# Designing a minibinder against a Bacillales monooxygenase

The target was a monooxygenase from Bacillales.

Target sequence: MSAITINAILTAKPGKEDLLLKELQAVLEPSRAEAGCVQYVLHESMEKQGVFVFYEIWKDEEALKAHVEADHYKNYREKTADLVAERQVFRLRQI

Starting binder sequence: NLFFYLYYYFEYYLYLQFRRQIRQRLYQIAQARQRIQAAAAAGEISEEEARREDEIDAILEQDAREDGRLLDRAFEEFEQRMRAALLHHHHQ

Backbone model:
């Protein structure tokens, strides 16, 4: 049973960059407090304004499920739905 | 009113583009799930490992479908606001 690594890449709609960042920052501490959270870090692109990346590590599939069902996760998704032009989610394996 | 129709068309076009992105994510997840099953059938991974990997992909699929539901709800609310604004404009 191995940890699950997630990259979530969010591109803000034009003019919504600061609003999106505010909501992404707000979900950090509740996510980090989850028992199954190994790592939960927010990055911003140095090249393209309004592009943000969550780098997440979860203990296992049960931890990831608990995260996506959590109230703070659902709230973040609802509040960002009209702020995001694109959301890409990748499961990653270290090579 | 041309302004309302141009504004609506622009938002509808964006909605369709965002829907396309979600559809592509779902397609790629479906392909990954198929590859997991094929690997298990070929004996390349254990049935237990295949079950665990598939559950992760199922969670990611649910996540992508929720993006779609939220997008659809937001666009429906936009359409309701535009219809109400157009009716109010006609009654002025």
């Amino acid at each position: 049973m191995s940890a699950i690594t997630i990259n979530a890449i969010l591109t803000a709609k034009p003019g919504k960059e600061d609003l999106l960042l505010k909501e992404l920052q707000a979900v950090l501490e509740p996510s980090r407090a989850e028992a199954g959270c190994v790592q939960y870090v927010l990055h911003e692109s140095m090249e393209k304004q309004g592009v943000f990346v969550f780098y997440e590590i979860w203990k296992d599939e049960e931890a990831l499920k608990a995260h996506v069902e959590a109230d703070h996760y659902k709230n973040y998704r609802e509040k960002t739905a009209d702020l995001v032009a694109e959301r890409q989610v990748f499961r990653l394996r270290q090579i | 009113n041309l302004f309302f129709y141009l504004y609506y068309y622009f938002e509808y076009y964006l909605y369709l583009q965002f829907r396309r992105q979600i559809r592509q994510r779902l397609y790629q997840i479906a392909q990954a799930r198929q590859r997991i099953q094929a690997a298990a059938a070929a004996g390349e991974i254990s049935e237990e490992e295949a079950r665990r990997e598939d559950e992760i992909d199922a969670i990611l699929e649910q996540d992508a479908r929720e993006d779609g539901r939220l997008l659809d709800r937001a666009f429906e609310e936009f359409e309701q606001r535009m219809r109400a604004a157009l009716l109010h404009h006609h009654h002025q």

All structures and binding effects described here were computed, and experiments would be needed to confirm them.

## The second binder helix and the target's helical face

The first round introduced L60H, and predicted binding was much weaker. Leu60, in the binder's second helix, had lain in light contact with the target's Ile6, Leu64, Val89 and Arg91. With histidine there, the binder could not be placed reliably on the target. The surroundings are largely nonpolar, so a polar ring probably suited them less well than leucine did.

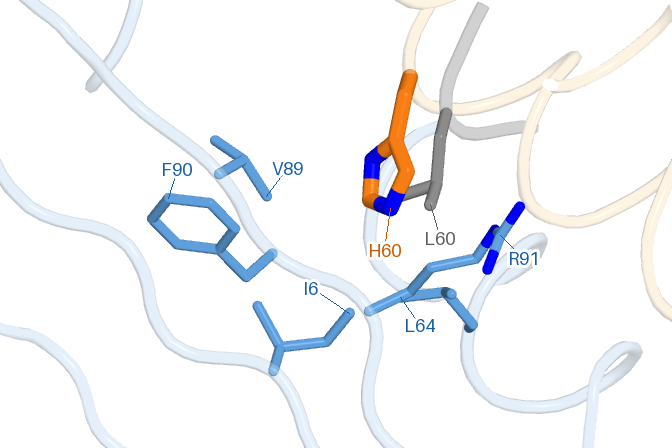
L60H beside target Ile6, Leu64, Val89 and Arg91, with the old side chain in gray, the new one in orange and target residues in blue. Only one of the repeated predictions is pictured each time, with dashes for its possible hydrogen bonds; only those that persist from model to model count as bonds in the text.

The starting design remained the incumbent, the best design so far and the basis for the next edit. I59A made it a far poorer predicted binder. Ile59 had rested against Leu64, Lys65 and Val68 on a target helix, and the alanine variant had no dependable bound arrangement. A methyl group presumably could not cover this hydrophobic patch as the branched isoleucine had.

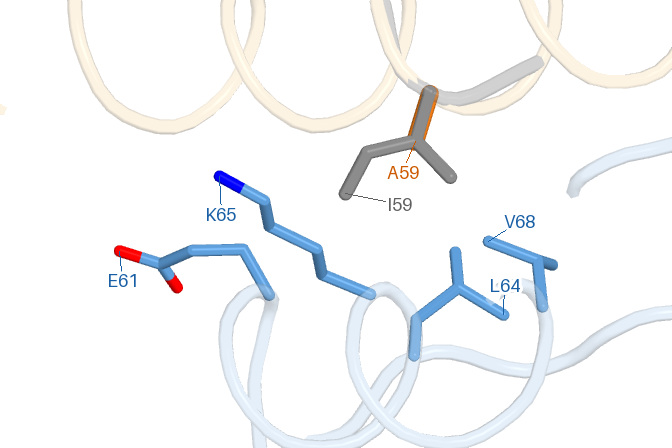
I59A, overlaid on the earlier pose, near target Glu61, Leu64, Lys65 and Val68.

D63E was predicted to impair binding severely. The binder's Asp63 had formed salt bridges with target Arg77 and Arg87, a hydrogen bond to Tyr73 and a backbone hydrogen bond with Arg77. Glutamate kept the charge, yet no convincing complex emerged. Its extra methylene may have carried the carboxylate beyond the point where these partners could all be satisfied.

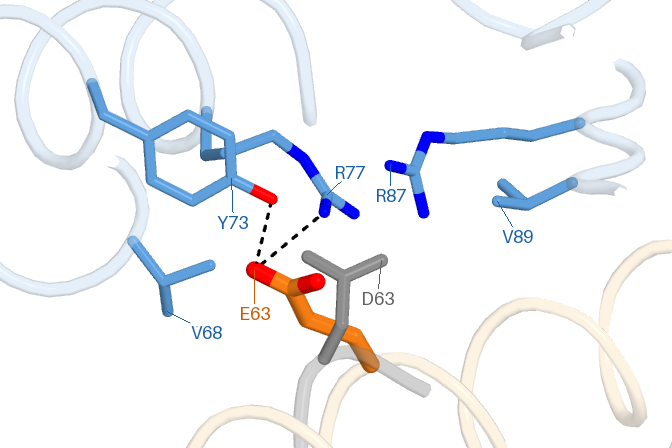
D63E among target Tyr73, Arg77 and Arg87.

## The edge of the target's sheet and its surroundings

With I56K, the modelled interaction became much weaker. Ile56, also in the second helix, had packed against target Ile4 and Arg91 on the strands and Glu61 on the neighbouring helix. The lysine variant's placement was uncertain. A long, positively charged side chain may have been hard to accommodate beside Ile4 and Arg91, even with an acidic residue nearby.

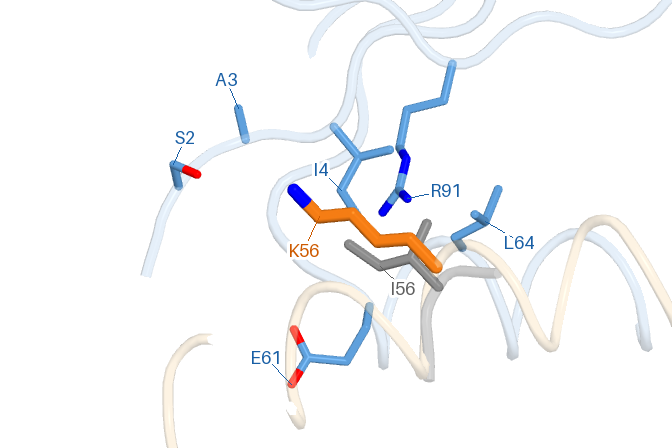
I56K, overlaid on the earlier pose, near target Ile4, Glu61 and Arg91.

The next round made R25K in the binder's first helix, and predicted binding was greatly reduced. Arg25 had donated a hydrogen bond to the backbone of target Arg87, despite lying close to that residue's positive charge. Lysine bonded to the backbone of Val89 instead. Because the charge was retained, the loss suggests that arginine's reach and flat guanidinium group mattered for engaging this strand.

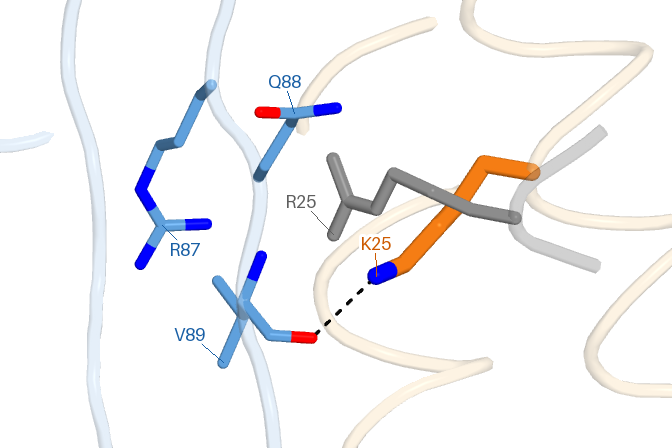
R25K alongside target Arg87, Gln88 and Val89.

Q21Y likewise gave a much poorer predicted binder. Gln21, a helical turn from Arg25, had leaned on target Glu86, whereas the tyrosine variant settled into no trustworthy position. A bulky, rigid ring may have fitted less easily against the strand than a slender, flexible amide.

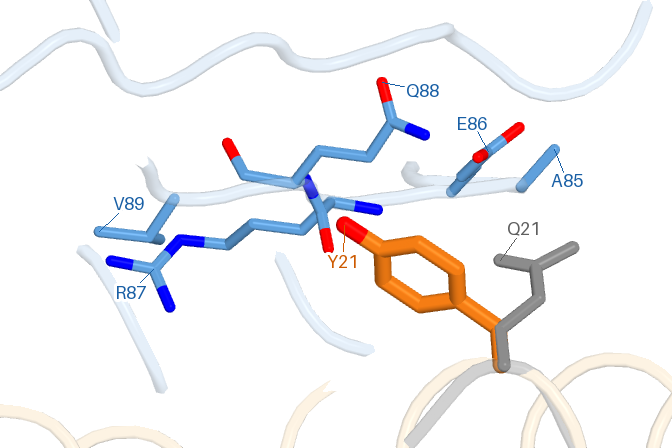
Q21Y, overlaid on the earlier pose, beside target Ala85, Glu86 and Arg87.

Predicted binding was far weaker after I56R. The binder's isoleucine had touched target Ile4, Glu61 and Arg91, and with arginine in its place no clear binding mode was found. Together with the lysine result, this suggested that the site had little tolerance for a long cationic side chain next to Arg91.

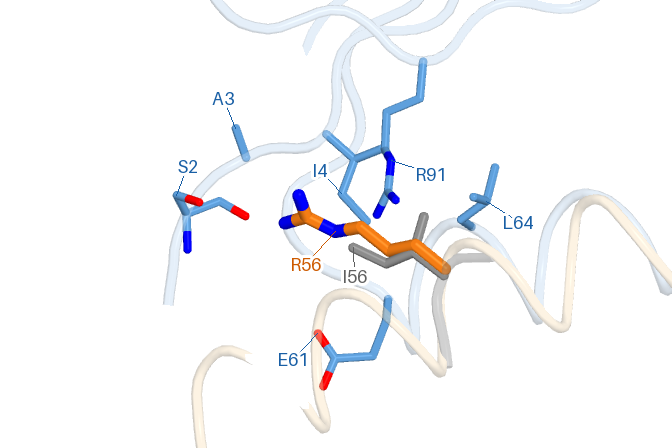
I56R, overlaid on the earlier pose, near target Ile4, Glu61 and Arg91.

## Around the target's arginines

D67R strongly weakened the modelled interaction. Like Asp63 a turn before it, the binder's Asp67 had formed salt bridges with target Arg77 and Arg87. The variant could not be docked with any certainty. Replacing a short acid with a long base would remove that pairing and probably crowd positive charges together.

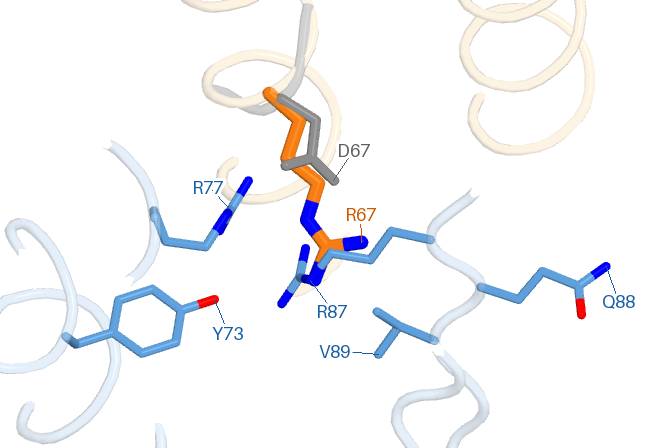
D67R, overlaid on the earlier pose, facing target Arg77 and Arg87.

D57S was also predicted to impair binding heavily. The binder's Asp57 had made a salt bridge with target Arg91, and the serine variant lacked a well-defined complex. Serine is polar but uncharged, so the likeliest explanation was the loss of this ion pair.

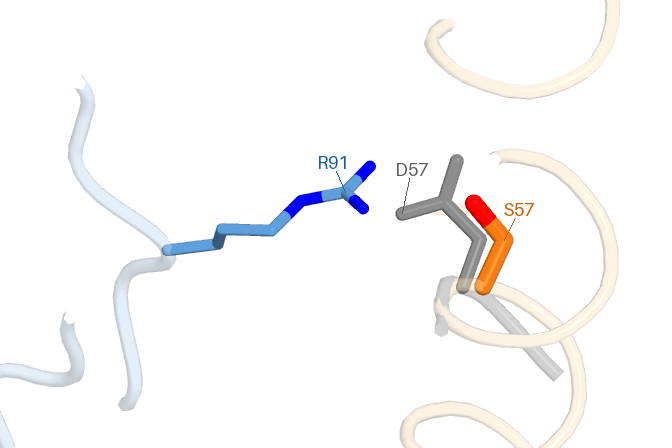
D57S, overlaid on the earlier pose, next to target Arg91.

The following round, I56P, greatly reduced predicted binding. The binder adopted a different pose, in which Pro56 lay against target Lys65 and Glu69 rather than the Ile4, Glu61 and Arg91 that isoleucine had reached. Proline cannot donate a backbone hydrogen bond, and it may have distorted the helix that presented many of the interface residues.

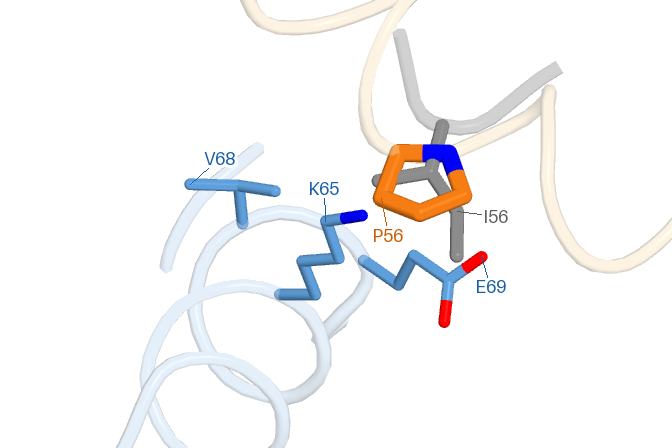
I56P near target Lys65, Val68 and Glu69, with the old binder overlaid on the new pose.

D67E produced a far poorer predicted binder. Although glutamate could in principle have kept the aspartate's salt bridges to target Arg77 and Arg87, no reliable pose was obtained. Negative charge alone was therefore insufficient. Both replacements at binder position 67 were longer than aspartate, which suggested that this site, like position 63, called for a short acid.

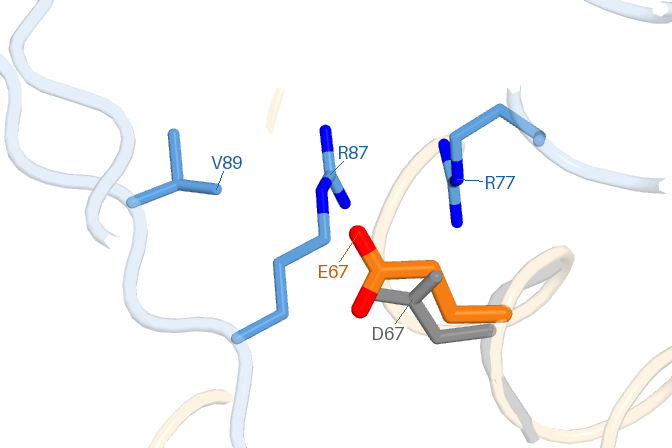
D67E, overlaid on the earlier pose, facing target Arg77 and Arg87.

After E53F, the modelled interaction was much weaker. The binder's Glu53 had engaged target Arg91 through a salt bridge and a backbone hydrogen bond, while phenylalanine found no lasting partner. The binder also shifted: its Phe18 left target Ala85 for Gln88, Gln21 lost Glu86, and Arg25 exchanged its hydrogen bond to Arg87 for packing on Val89. Binder Ile56 picked up target Lys65. The pairing with Arg91 thus appeared to help hold both helices in register.

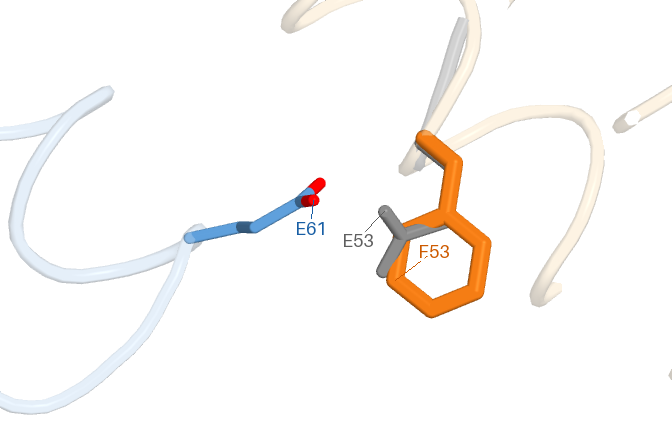
E53F near target Glu61, with the old binder overlaid on the new pose.

I56T made predicted binding much stronger. Threonine kept isoleucine's packing on target Ile4 and Arg91 but no longer rested on Glu61. New contacts appeared far away in the binder's first helix, where Phe10 met target Pro14, Glu11 formed a salt bridge with Lys13, and Leu14 packed against the same lysine. Threonine is branched like isoleucine but smaller, and it brings neither the long charged chain of lysine and arginine nor the backbone constraint of proline. It may have let the binder seat itself more fully, although the local contacts alone did not account for so large a gain. This variant became the incumbent.

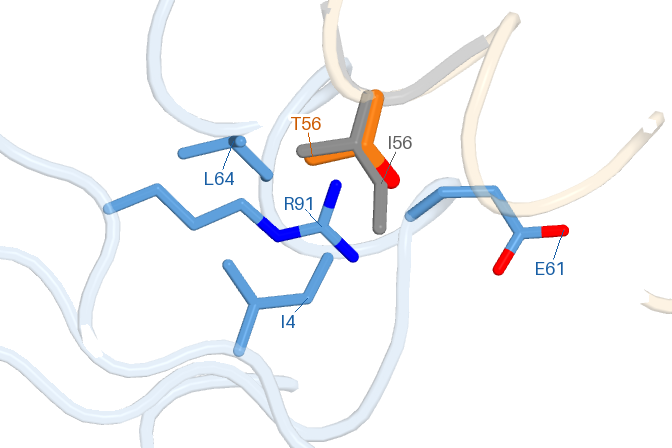
I56T among target Ile4, Glu61, Leu64 and Arg91.

## The margins of the interface

On the Thr56 background, D72H left predicted binding essentially unchanged. Neither aspartate nor histidine at this position of the second helix made persistent contact with the target, which was consistent with the indifference to charge and shape. The edit was not kept.

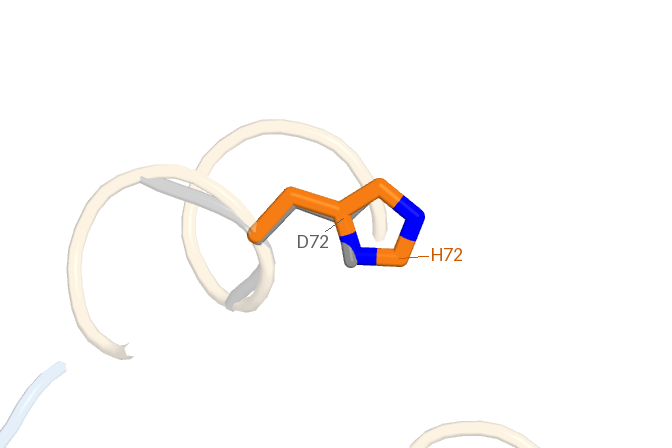
D72H, with no target residue close enough to be drawn.

E77R was predicted to improve binding. This position on the binder's second helix, distinct from the target's Arg77, had no stable contact with the target before or after the edit. Elsewhere, binder Arg25 gained packing against target Gln88 while Gln21 lost it. These changes did not explain the improvement, though the charge reversal might have acted through the binder's own helices or through longer-range electrostatics. The design carrying I56T and E77R became the incumbent.

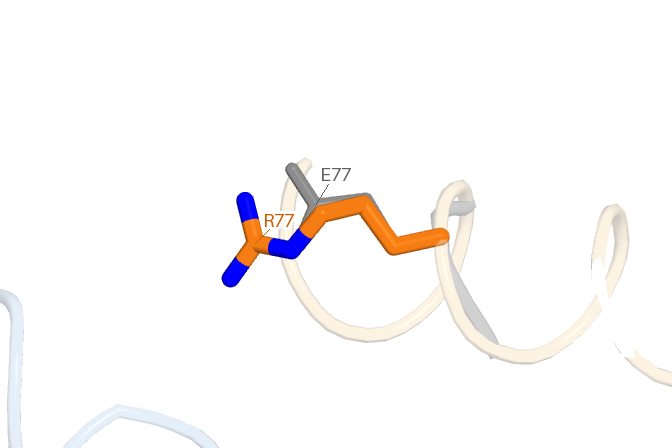
E77R on the binder, with no target residue near enough to appear.

With L14M, the modelled interaction was about as strong as the incumbent's. Methionine packed against target Lys13 just as the binder's Leu14 had, suggesting that either nonpolar side chain could cover the lysine's hydrocarbon stem. Leucine was retained.

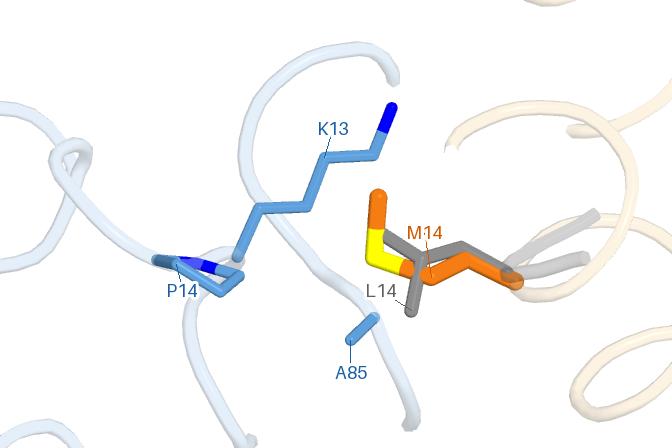
L14M beside target Lys13, Pro14 and Ala85.

E66Q made no appreciable difference to predicted binding. The binder's Glu66 had only grazed target Arg77, and glutamine did the same. Unlike the neighbouring Asp63 and Asp67, it had formed no salt bridge, so its charge was apparently dispensable. The incumbent stood.

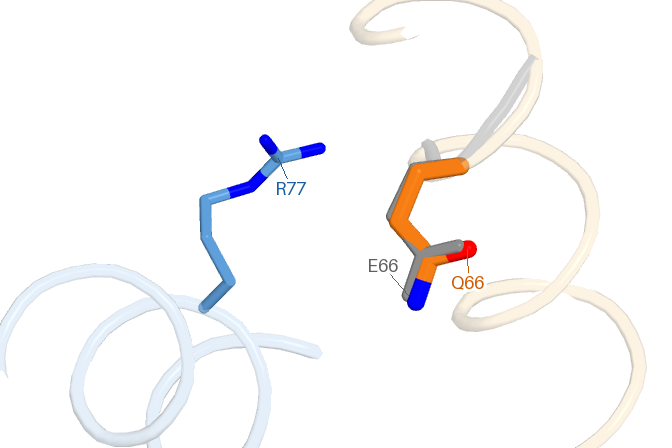
E66Q near target Arg77.

## What the target asks of a binder

The best design combined I56T and E77R. It was a far better predicted binder than the starting design, and its interface was modelled with confidence.

Final binder sequence: NLFFYLYYYFEYYLYLQFRRQIRQRLYQIAQARQRIQAAAAAGEISEEEARREDETDAILEQDAREDGRLLDRAFERFEQRMRAALLHHHHQ

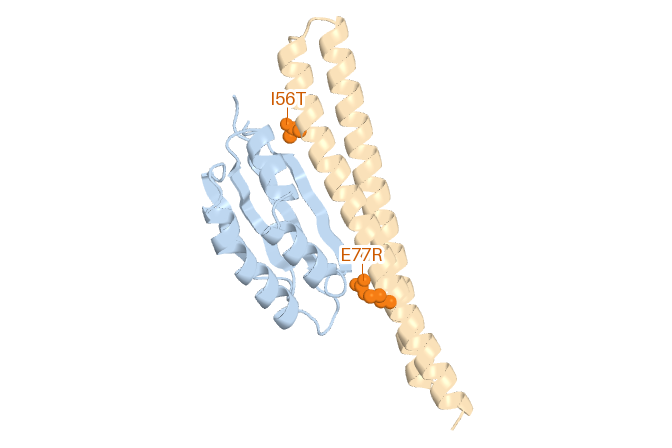
The whole final complex, with the target in pale blue, the binder in pale orange and the side chains altered by I56T and E77R as orange spheres.

The predictions favored acidic binder residues facing the target's arginines: Asp63 and Asp67 against Arg77 and Arg87, and Glu53 and Asp57 against Arg91. Between these groups, they favored aliphatic side chains, with Ile59 covering target Leu64, Lys65 and Val68, and Leu60 lying on Ile6 and Arg91. At binder position 56, beside target Ile4 and Arg91, the small, branched threonine was the best residue tried.

On the first helix, the models preferred Arg25 and Gln21, both hydrogen bonded to the backbone of target Arg87 in the final complex. Binder Phe18 lay along target Val84 to Arg87, and Phe10, Glu11 and Leu14 reached the Lys13–Pro14 loop, although of these only position 14 was varied. Binder positions 14, 66 and 72 tolerated the substitutions tested, and arginine was favored over glutamate at 77 despite making no steady contact.

The predictions argued against lengthening the acids at 63 and 67, reversing the charge at 67 or removing it at 53 or 57. They also disfavored alanine at 59, histidine at 60, tyrosine at 21, lysine at 25, and long basic residues or proline at 56. At the core of this modelled interface, side-chain length and shape had to match as well as charge.